Redesigning an antibody Fv against TorD

The target is the chaperone protein TorD from an unclassified Desulfuromonas: MLHVSQRRQLYAMFSTLFSYPDRVILEQLVSGQLLQPAQLLDQDAQLPKLAGENDLEALQVAFTDLFINRRGGVPAPPYGSVYLDAGEQLHGPSTGEVAQAYQAAGLVFEQSSTEPADFLATELEFLYFLVGKEEQGFERRDLQAAQSAVIRQARFFQRLFAPWIPEFCGRIAAEPSAHPVYAWAAARLACFCATEQEWLTKIAPE

The starting antibody Fv, numbered sequentially along each chain: VH: QVQLQESGPGLVKPSETLSLTCSISGVTSFFIYISWIRQSPGKGLEWIGYIPFQGYVKYNPSLKSRLTISVDTSKNQFSLKITSVTAADTAVYYCASTNEDDPDGFHYWGQGTPVTVSS VL: EIVLTQSPATLSVSPGGRASLSCRASQSIDDSLSWYQQKPGQAPRLVIYGASKRATDISPRFSGSRSGTDFNLTISRMQSGDFAVYFCQQDYEEPFTFGQGTKLEIK

In silico complex, binder last:
Amino acid sequence: MLHVSQRRQLYAMFSTLFSYPDRVILEQLVSGQLLQPAQLLDQDAQLPKLAGENDLEALQVAFTDLFINRRGGVPAPPYGSVYLDAGEQLHGPSTGEVAQAYQAAGLVFEQSSTEPADFLATELEFLYFLVGKEEQGFERRDLQAAQSAVIRQARFFQRLFAPWIPEFCGRIAAEPSAHPVYAWAAARLACFCATEQEWLTKIAPE
Amino acid sequence: QVQLQESGPGLVKPSETLSLTCSISGVTSFFIYISWIRQSPGKGLEWIGYIPFQGYVKYNPSLKSRLTISVDTSKNQFSLKITSVTAADTAVYYCASTNEDDPDGFHYWGQGTPVTVSS
Amino acid sequence: EIVLTQSPATLSVSPGGRASLSCRASQSIDDSLSWYQQKPGQAPRLVIYGASKRATDISPRFSGSRSGTDFNLTISRMQSGDFAVYFCQQDYEEPFTFGQGTKLEIK
């Protein structure tokens, strides 16, 4: 069972991993610092092969080809509506449900135009935020706040996150040209998703 | 109903580590705090520290450098370790729990386990 | 660290009488004070929490009150099972602390 701080570290790691890479992300990947939380899932987990990788443009092309835009179709679009809604397209009804969940939690996720609300990294950041609210509730001895945060986590996770993550991860695993970092990340995200689903079912039964 | 029971060795040698376990049962909510509390012979009660099921442990600062409190939620077991014990650590040790969903007051107590530190 | 000072150290009361036990906090702690009863050889038992709320199965003969930093436990119509040592405890901030206790004995 993962402690609340460990769960936050994993949500943050995956949110960063599935964000468009910049120089900071690349430096954290090359140093191994970004991937250290993965040992919480499997202490013997091998890290991906990154020796000599120091070309930001190559990583950005790899991200774009896998997730955003490629001739012949995008292998694994990182948007919930592609998997949850009919038509496999962006801005489906589930996109609106995700935006509503953000607002109900008191957040203004400014849809500043670059990504839909149900972009994977944004949903992971939202779950990171909710786990932080749970932690804060316990720290302040405010169990109503902690319980509310766990209920919101479970509802969002089970309805809008978990149902599409296995298929998303499976598409990455099936793509022979996927960069090793993303193949590795997808396998670990699927494992984490299963672990979290079991935990949230146990602690938020209502 | 929540039930608590302490277990561990009753005798510990000076300078060694005291190690106790608290088993908890009857929990239907994971929104509780578990404290370790000790009572010296003929003296009052001393709070050692607490841990929620989810959250960070808090220690009594006077003991903090020697304490470890941890939880195994899969087994509903809470542990206490105090390193470098002396005769001053001789006490009856209790684990105690808040009510479910209410952080106020320790509503449930174990029976207590006496620990003697003696050479 | 918040110090709780209990008085008196010992209180003698006849059966059927009324006991009033005092606990003074060294600073404001709002209503974050509990009272515990302890009989010889037993664990403490919660009687009052949140300054004035009775724990489960505690007789209405027990009542708690607060005036500023002064807290009182009152036991009306004393019964034989009420003679014990009583401790106050604050949970306003860590470290949680206990008073030294008041022994309530038969007069």

All structures and outcomes here are computed predictions, with no assay behind them.

Trial 1 is heavy-chain G55R/Y56R, which, per the model, probably impairs recognition of TorD severely. In the starting design, the G55 backbone hydrogen-bonds to target H3, while Y56 lies against target H3, S5, E135 and E139 and hydrogen-bonds to both glutamates. Arginine might seem a good partner for those acids, but the variant cannot be placed reliably. Lost glycine flexibility or the missing ring could be responsible.

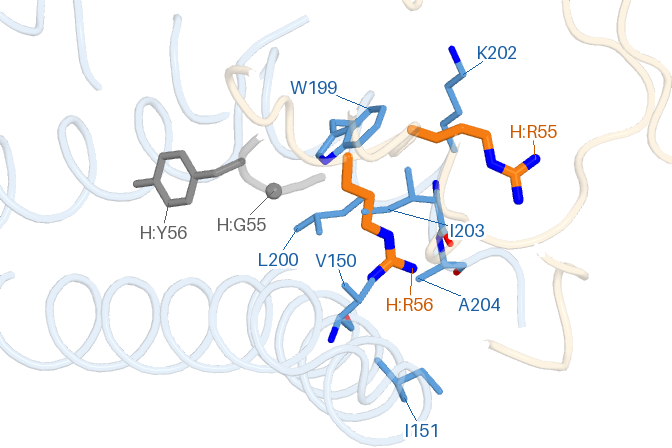
Heavy-chain G55R/Y56R overlaid on the earlier pose, with old side chains gray, new ones orange, and target residues including V150, W199, K202 and I203 blue. Each close-up shows one of several predicted models, with close polar atoms joined by dashes; the description keeps to bonds found in a majority of the models.

In trial 2, heavy-chain F31Y/Y33N is thought to leave the antibody far less able to bind. F31 occupies a largely nonpolar patch formed by target F138, L143, A146, Q147 and V150, and Y33 rests against target F138, R141 and L143. The variant's binding mode is uncertain, but both replacements add polarity where the surface seems to favor hydrophobic groups.

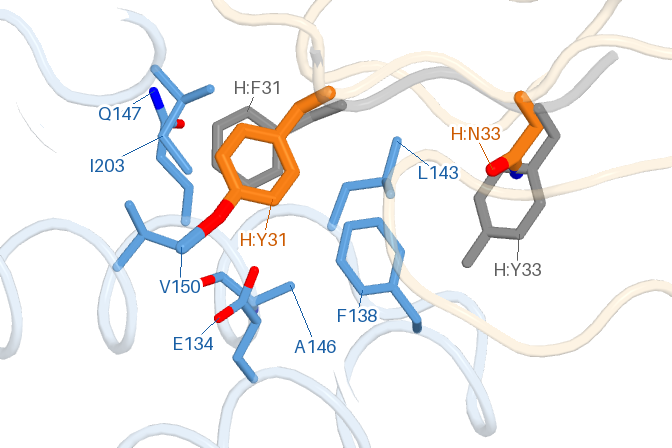
Heavy-chain F31Y/Y33N with target F138, L143, A146, Q147 and V150.

Trial 3, heavy-chain F30L/Y33F, is predicted to strengthen the association greatly relative to the starting design. L30 keeps contact with target K202 and I203 but gives up W199. F33 still meets target F138, R141 and L143, although it lacks the hydroxyl that bonded to the F138 backbone, so that bond appears dispensable.

Nearby, heavy-chain Q54 now bonds to the target V4 backbone through its own backbone and leaves target W199. Heavy-chain Y56 gains target V4 and F138, while heavy-chain F31 loses target L143. Either replacement could drive the gain, and both are carried forward in the current lead.

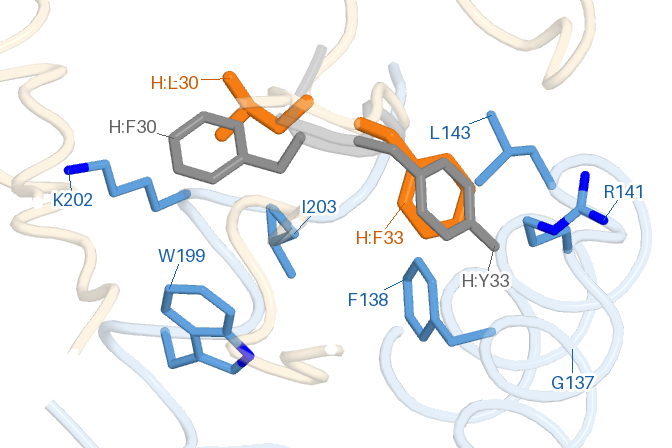
Heavy-chain F30L/Y33F with target F138, R141, L143, W199, K202 and I203.

Trial 4 combines heavy-chain Y56L with light-chain F96Y, and the model suggests that recognition suffers badly. In the current lead, Y56 spans target V4, E135, F138 and E139, and F96 lies against target R141. Leucine may cover too little surface, or the added hydroxyl may crowd the arginine, but no dependable structure emerges to settle it.

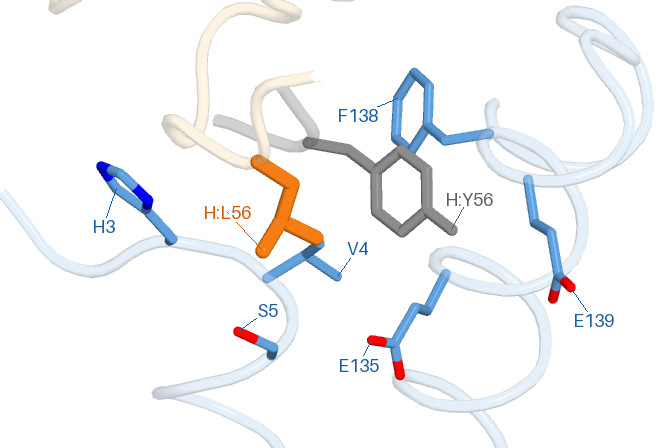
Heavy-chain Y56L overlaid on the earlier pose, with target V4, E135, F138 and E139.

In trial 5, heavy-chain F33Y/Y56F is expected to leave the antibody much less able to bind. The pair restores a hydroxyl beside target F138 and removes one from the ring beside target E135 and E139. The variant's placement is unreliable. Since the starting design accommodates Y33, suspicion falls on Y56F, though it is not tested alone.

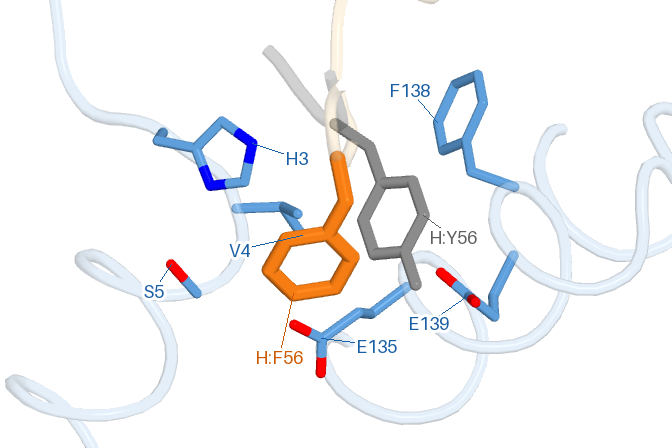
Heavy-chain Y56F with target H3, V4, E135, F138 and E139.

Trial 6, heavy-chain F33M/F53H, sharply weakens the predicted association relative to the current lead. F33 sits against target F138, R141 and L143, whereas F53 only grazes target M1 and W199. Trading the central ring for flexible methionine seems the likelier cost, but the new contacts cannot be established.

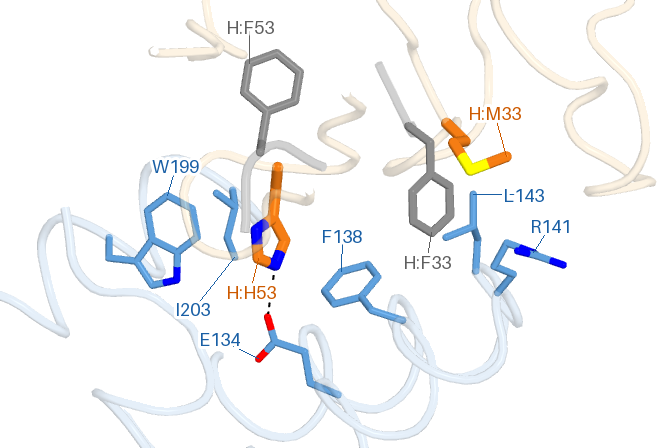
Heavy-chain F33M/F53H with target F138, R141, L143 and W199.

Trial 7 makes heavy-chain L30W/Q54I, which the model indicates is probably very damaging to recognition. L30 touches target K202 and I203, while Q54 meets target F138 and I203 and shares a backbone hydrogen bond with V4. No trustworthy complex results. Tryptophan may be too bulky, or branched isoleucine may disturb the backbone pairing.

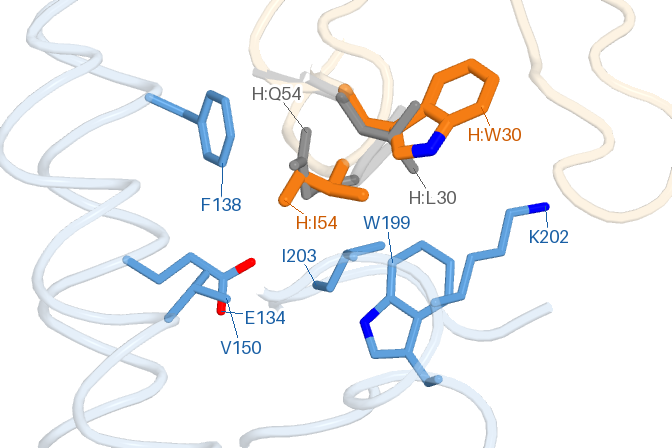
Heavy-chain L30W/Q54I with target F138, W199, K202 and I203.

In trial 8, heavy-chain F33Y/Y50K is thought to make the antibody a far poorer binder. Y33 regains its hydrogen bond to the target F138 backbone but no longer touches target R141. Where Y50 laid a ring against that arginine, K50 brings a positive charge close, and the salt bridge from light-chain E94 to target R141 disappears. Charge repulsion is a plausible cause, and the recovered hydrogen bond does not rescue the pair.

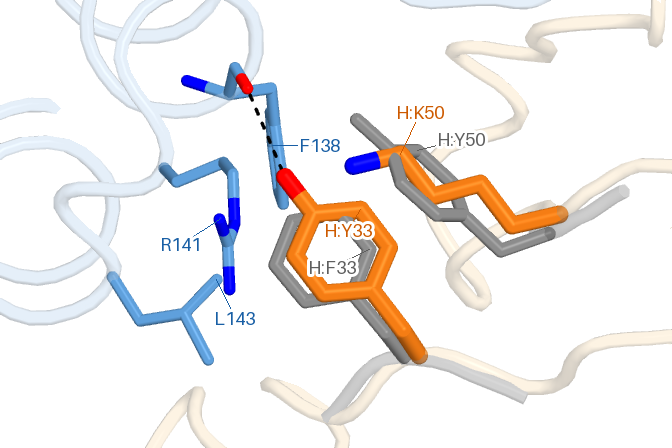
Heavy-chain F33Y/Y50K with target F138, R141 and L143.

Trial 9 pairs heavy-chain F33P with light-chain D91L, and the computed association is much weaker than the current lead's. Proline removes the ring lying against target F138, R141 and L143 and constrains the backbone. Leucine replaces an acidic residue that has a backbone hydrogen bond with target R141. Both could unsettle the arginine's surroundings, although the resulting geometry is unclear.

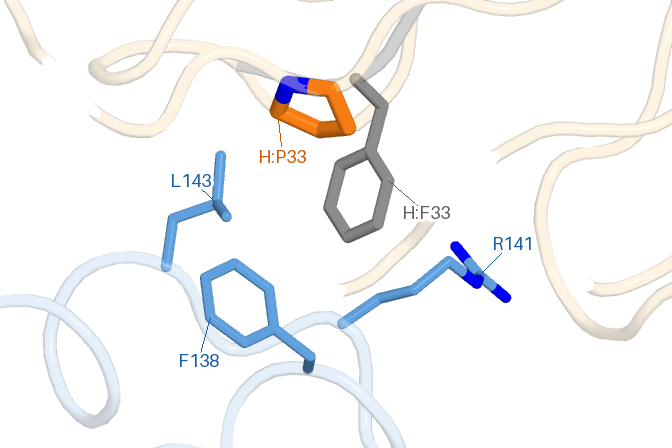
Heavy-chain F33P overlaid on the earlier pose, with target F138, R141 and L143.

Trial 10 is heavy-chain L30V/G55L, which, according to the model, probably impairs recognition heavily. Valine shortens the side chain reaching target K202 and I203, and leucine adds bulk where the glycine backbone bonds to target H3. The variant finds no convincing fit. As in trial 1, the loop may need glycine at position 55, but a second replacement again clouds the comparison.

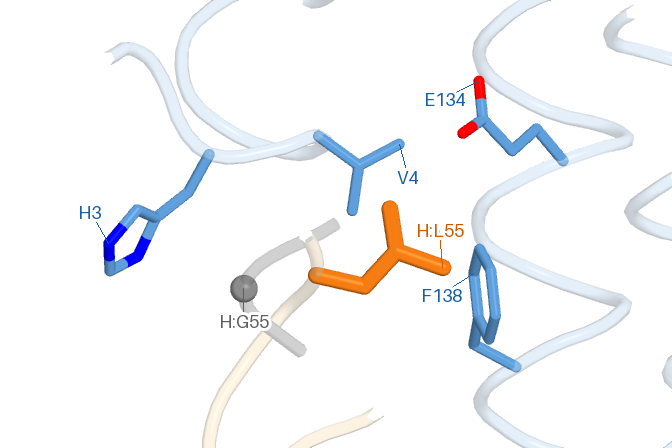
Heavy-chain G55L overlaid on the earlier pose, with target H3, V4, E134 and F138.

In trial 11, heavy-chain Q54M/D102L is expected to leave the antibody far less capable of binding. Q54 contacts target V4, F138 and I203, while D102 merely brushes target L143. Both replacements offer hydrophobic side chains to hydrophobic neighbors, yet the model cannot settle on an arrangement. The old contacts do not explain this result.

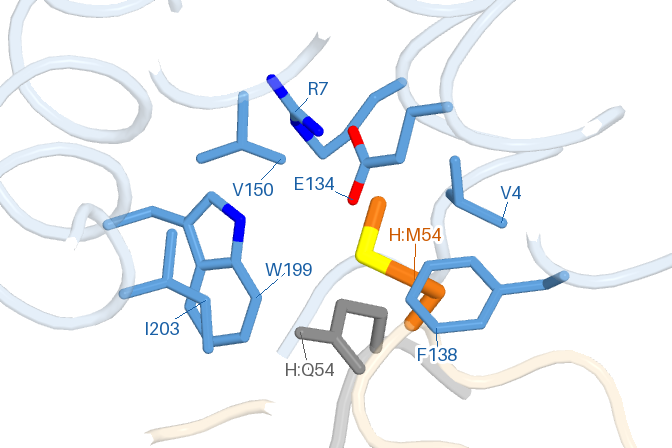
Heavy-chain Q54M overlaid on the earlier pose, with target V4, F138, W199 and I203.

Trial 12 joins heavy-chain F53R to light-chain F96L, and the modelled association falls well below that of the current lead. F53 has only glancing contact with target M1 and W199, and F96 flanks target R141. A charge near nonpolar residues could be costly, as could losing a ring beside the arginine, but the variant's structure is too uncertain to tell.

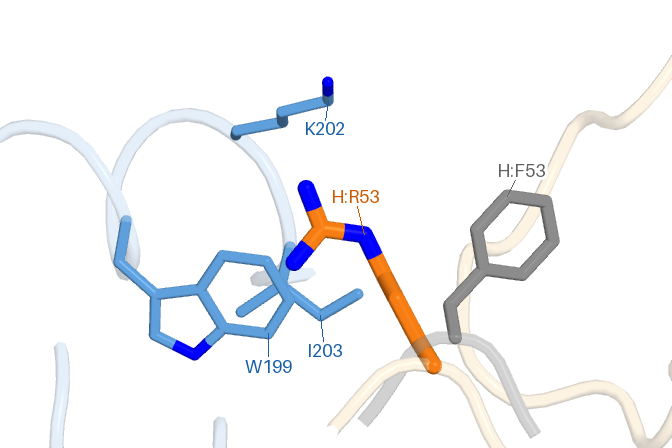
Heavy-chain F53R overlaid on the earlier pose, with target W199, K202 and I203.

Trial 13 makes heavy-chain P52V/D102N, which, per the model, probably enhances recognition. V52 rests against target F138 as proline did, and N102 skims target L143 as aspartate did. Elsewhere, heavy-chain Y56 loses target V4, heavy-chain P103 loses target L143, and heavy-chain T73 loses a backbone hydrogen bond to target K202. These contacts do not account for the gain, which might reflect a freer backbone or the removed charge. Both replacements join the current lead.

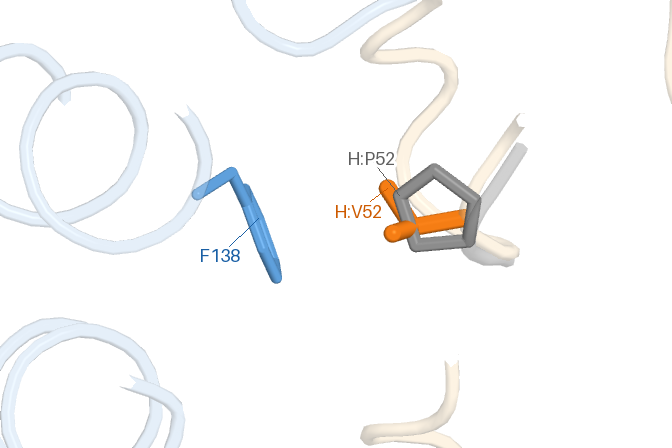
Heavy-chain P52V with target F138.

In trial 14, heavy-chain F31W/G55K is thought to reduce the antibody's ability to bind drastically. F31 nestles among target F138, A146, Q147, V150 and P205, and G55 keeps its backbone bond to target H3. The new contacts are unresolved. Tryptophan may overfill the patch, and lysine, like arginine and leucine before it, may not fit in place of glycine.

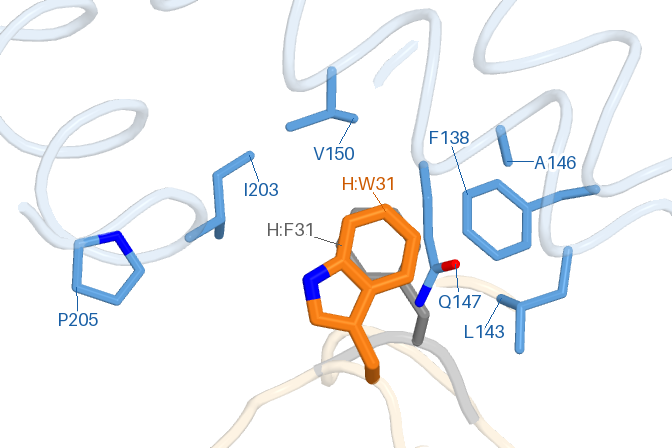
Heavy-chain F31W with target F138, A146, Q147, V150 and P205.

Trial 15 combines heavy-chain L30P with light-chain D91P and is predicted to weaken the association relative to the current lead. P30 retains target I203 but loses K202, while P91 preserves the backbone hydrogen bond to target R141. Heavy-chain F31 gains target L143 and heavy-chain D104 forms a salt bridge with target R141, but heavy-chain F33 and P103 lose target F138 and R141, respectively. The lost packing may outweigh the additions.

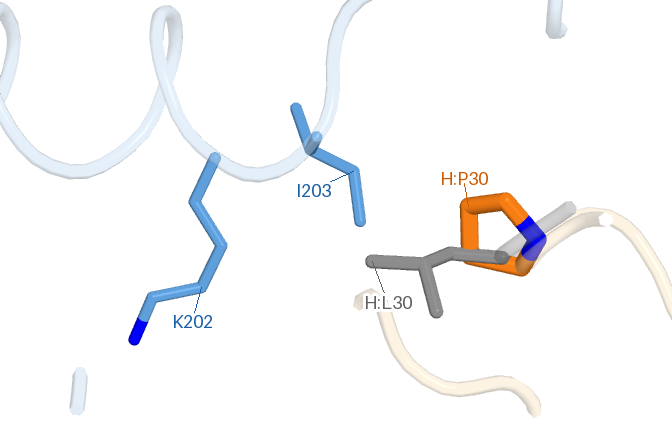
Heavy-chain L30P with target K202 and I203.

The best design overall carries heavy-chain F30L/Y33F/P52V/D102N, from trials 3 and 13, and is predicted to bind far better than the start: VH: QVQLQESGPGLVKPSETLSLTCSISGVTSLFIFISWIRQSPGKGLEWIGYIVFQGYVKYNPSLKSRLTISVDTSKNQFSLKITSVTAADTAVYYCASTNEDNPDGFHYWGQGTPVTVSS VL: EIVLTQSPATLSVSPGGRASLSCRASQSIDDSLSWYQQKPGQAPRLVIYGASKRATDISPRFSGSRSGTDFNLTISRMQSGDFAVYFCQQDYEEPFTFGQGTKLEIK

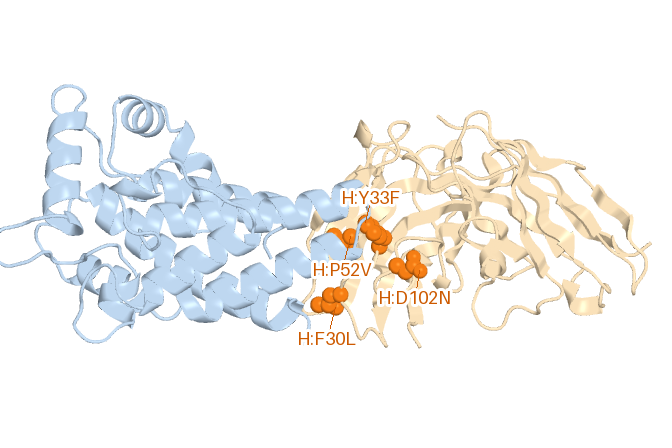
The final complex, with TorD pale blue, the antibody pale orange, and the heavy-chain F30L/Y33F/P52V/D102N side chains as orange spheres.

The predictions favor a binder that covers target F138 with nonpolar surface and surrounds target R141. Around F138, that means phenylalanines at heavy-chain 31 and 33, a compact valine at 52 and tyrosine at 56, which also reaches target E135 and E139. Heavy-chain L30 suits target K202 and I203, while heavy-chain Q54 and G55 provide backbone hydrogen bonds to target V4 and H3. Heavy-chain D101 hydrogen-bonds to target Q147, with neutral N102 next to it in the loop.

For target R141, the favored partners are rings and polar groups: heavy-chain F33, Y50 and P103 and light-chain F96 enclose it, light-chain D91 and Y92 make backbone hydrogen bonds, and light-chain E94 supplies a salt bridge.

Because every trial changes two residues, preferences at single positions remain inferences. With that caution, the predictions argue against positive charge beside target R141, large side chains at heavy-chain 55, tryptophan at heavy-chain 30 or 31, hydrophobic replacements for heavy-chain Q54, and giving up heavy-chain Y56 or the aromatic ring at heavy-chain 33.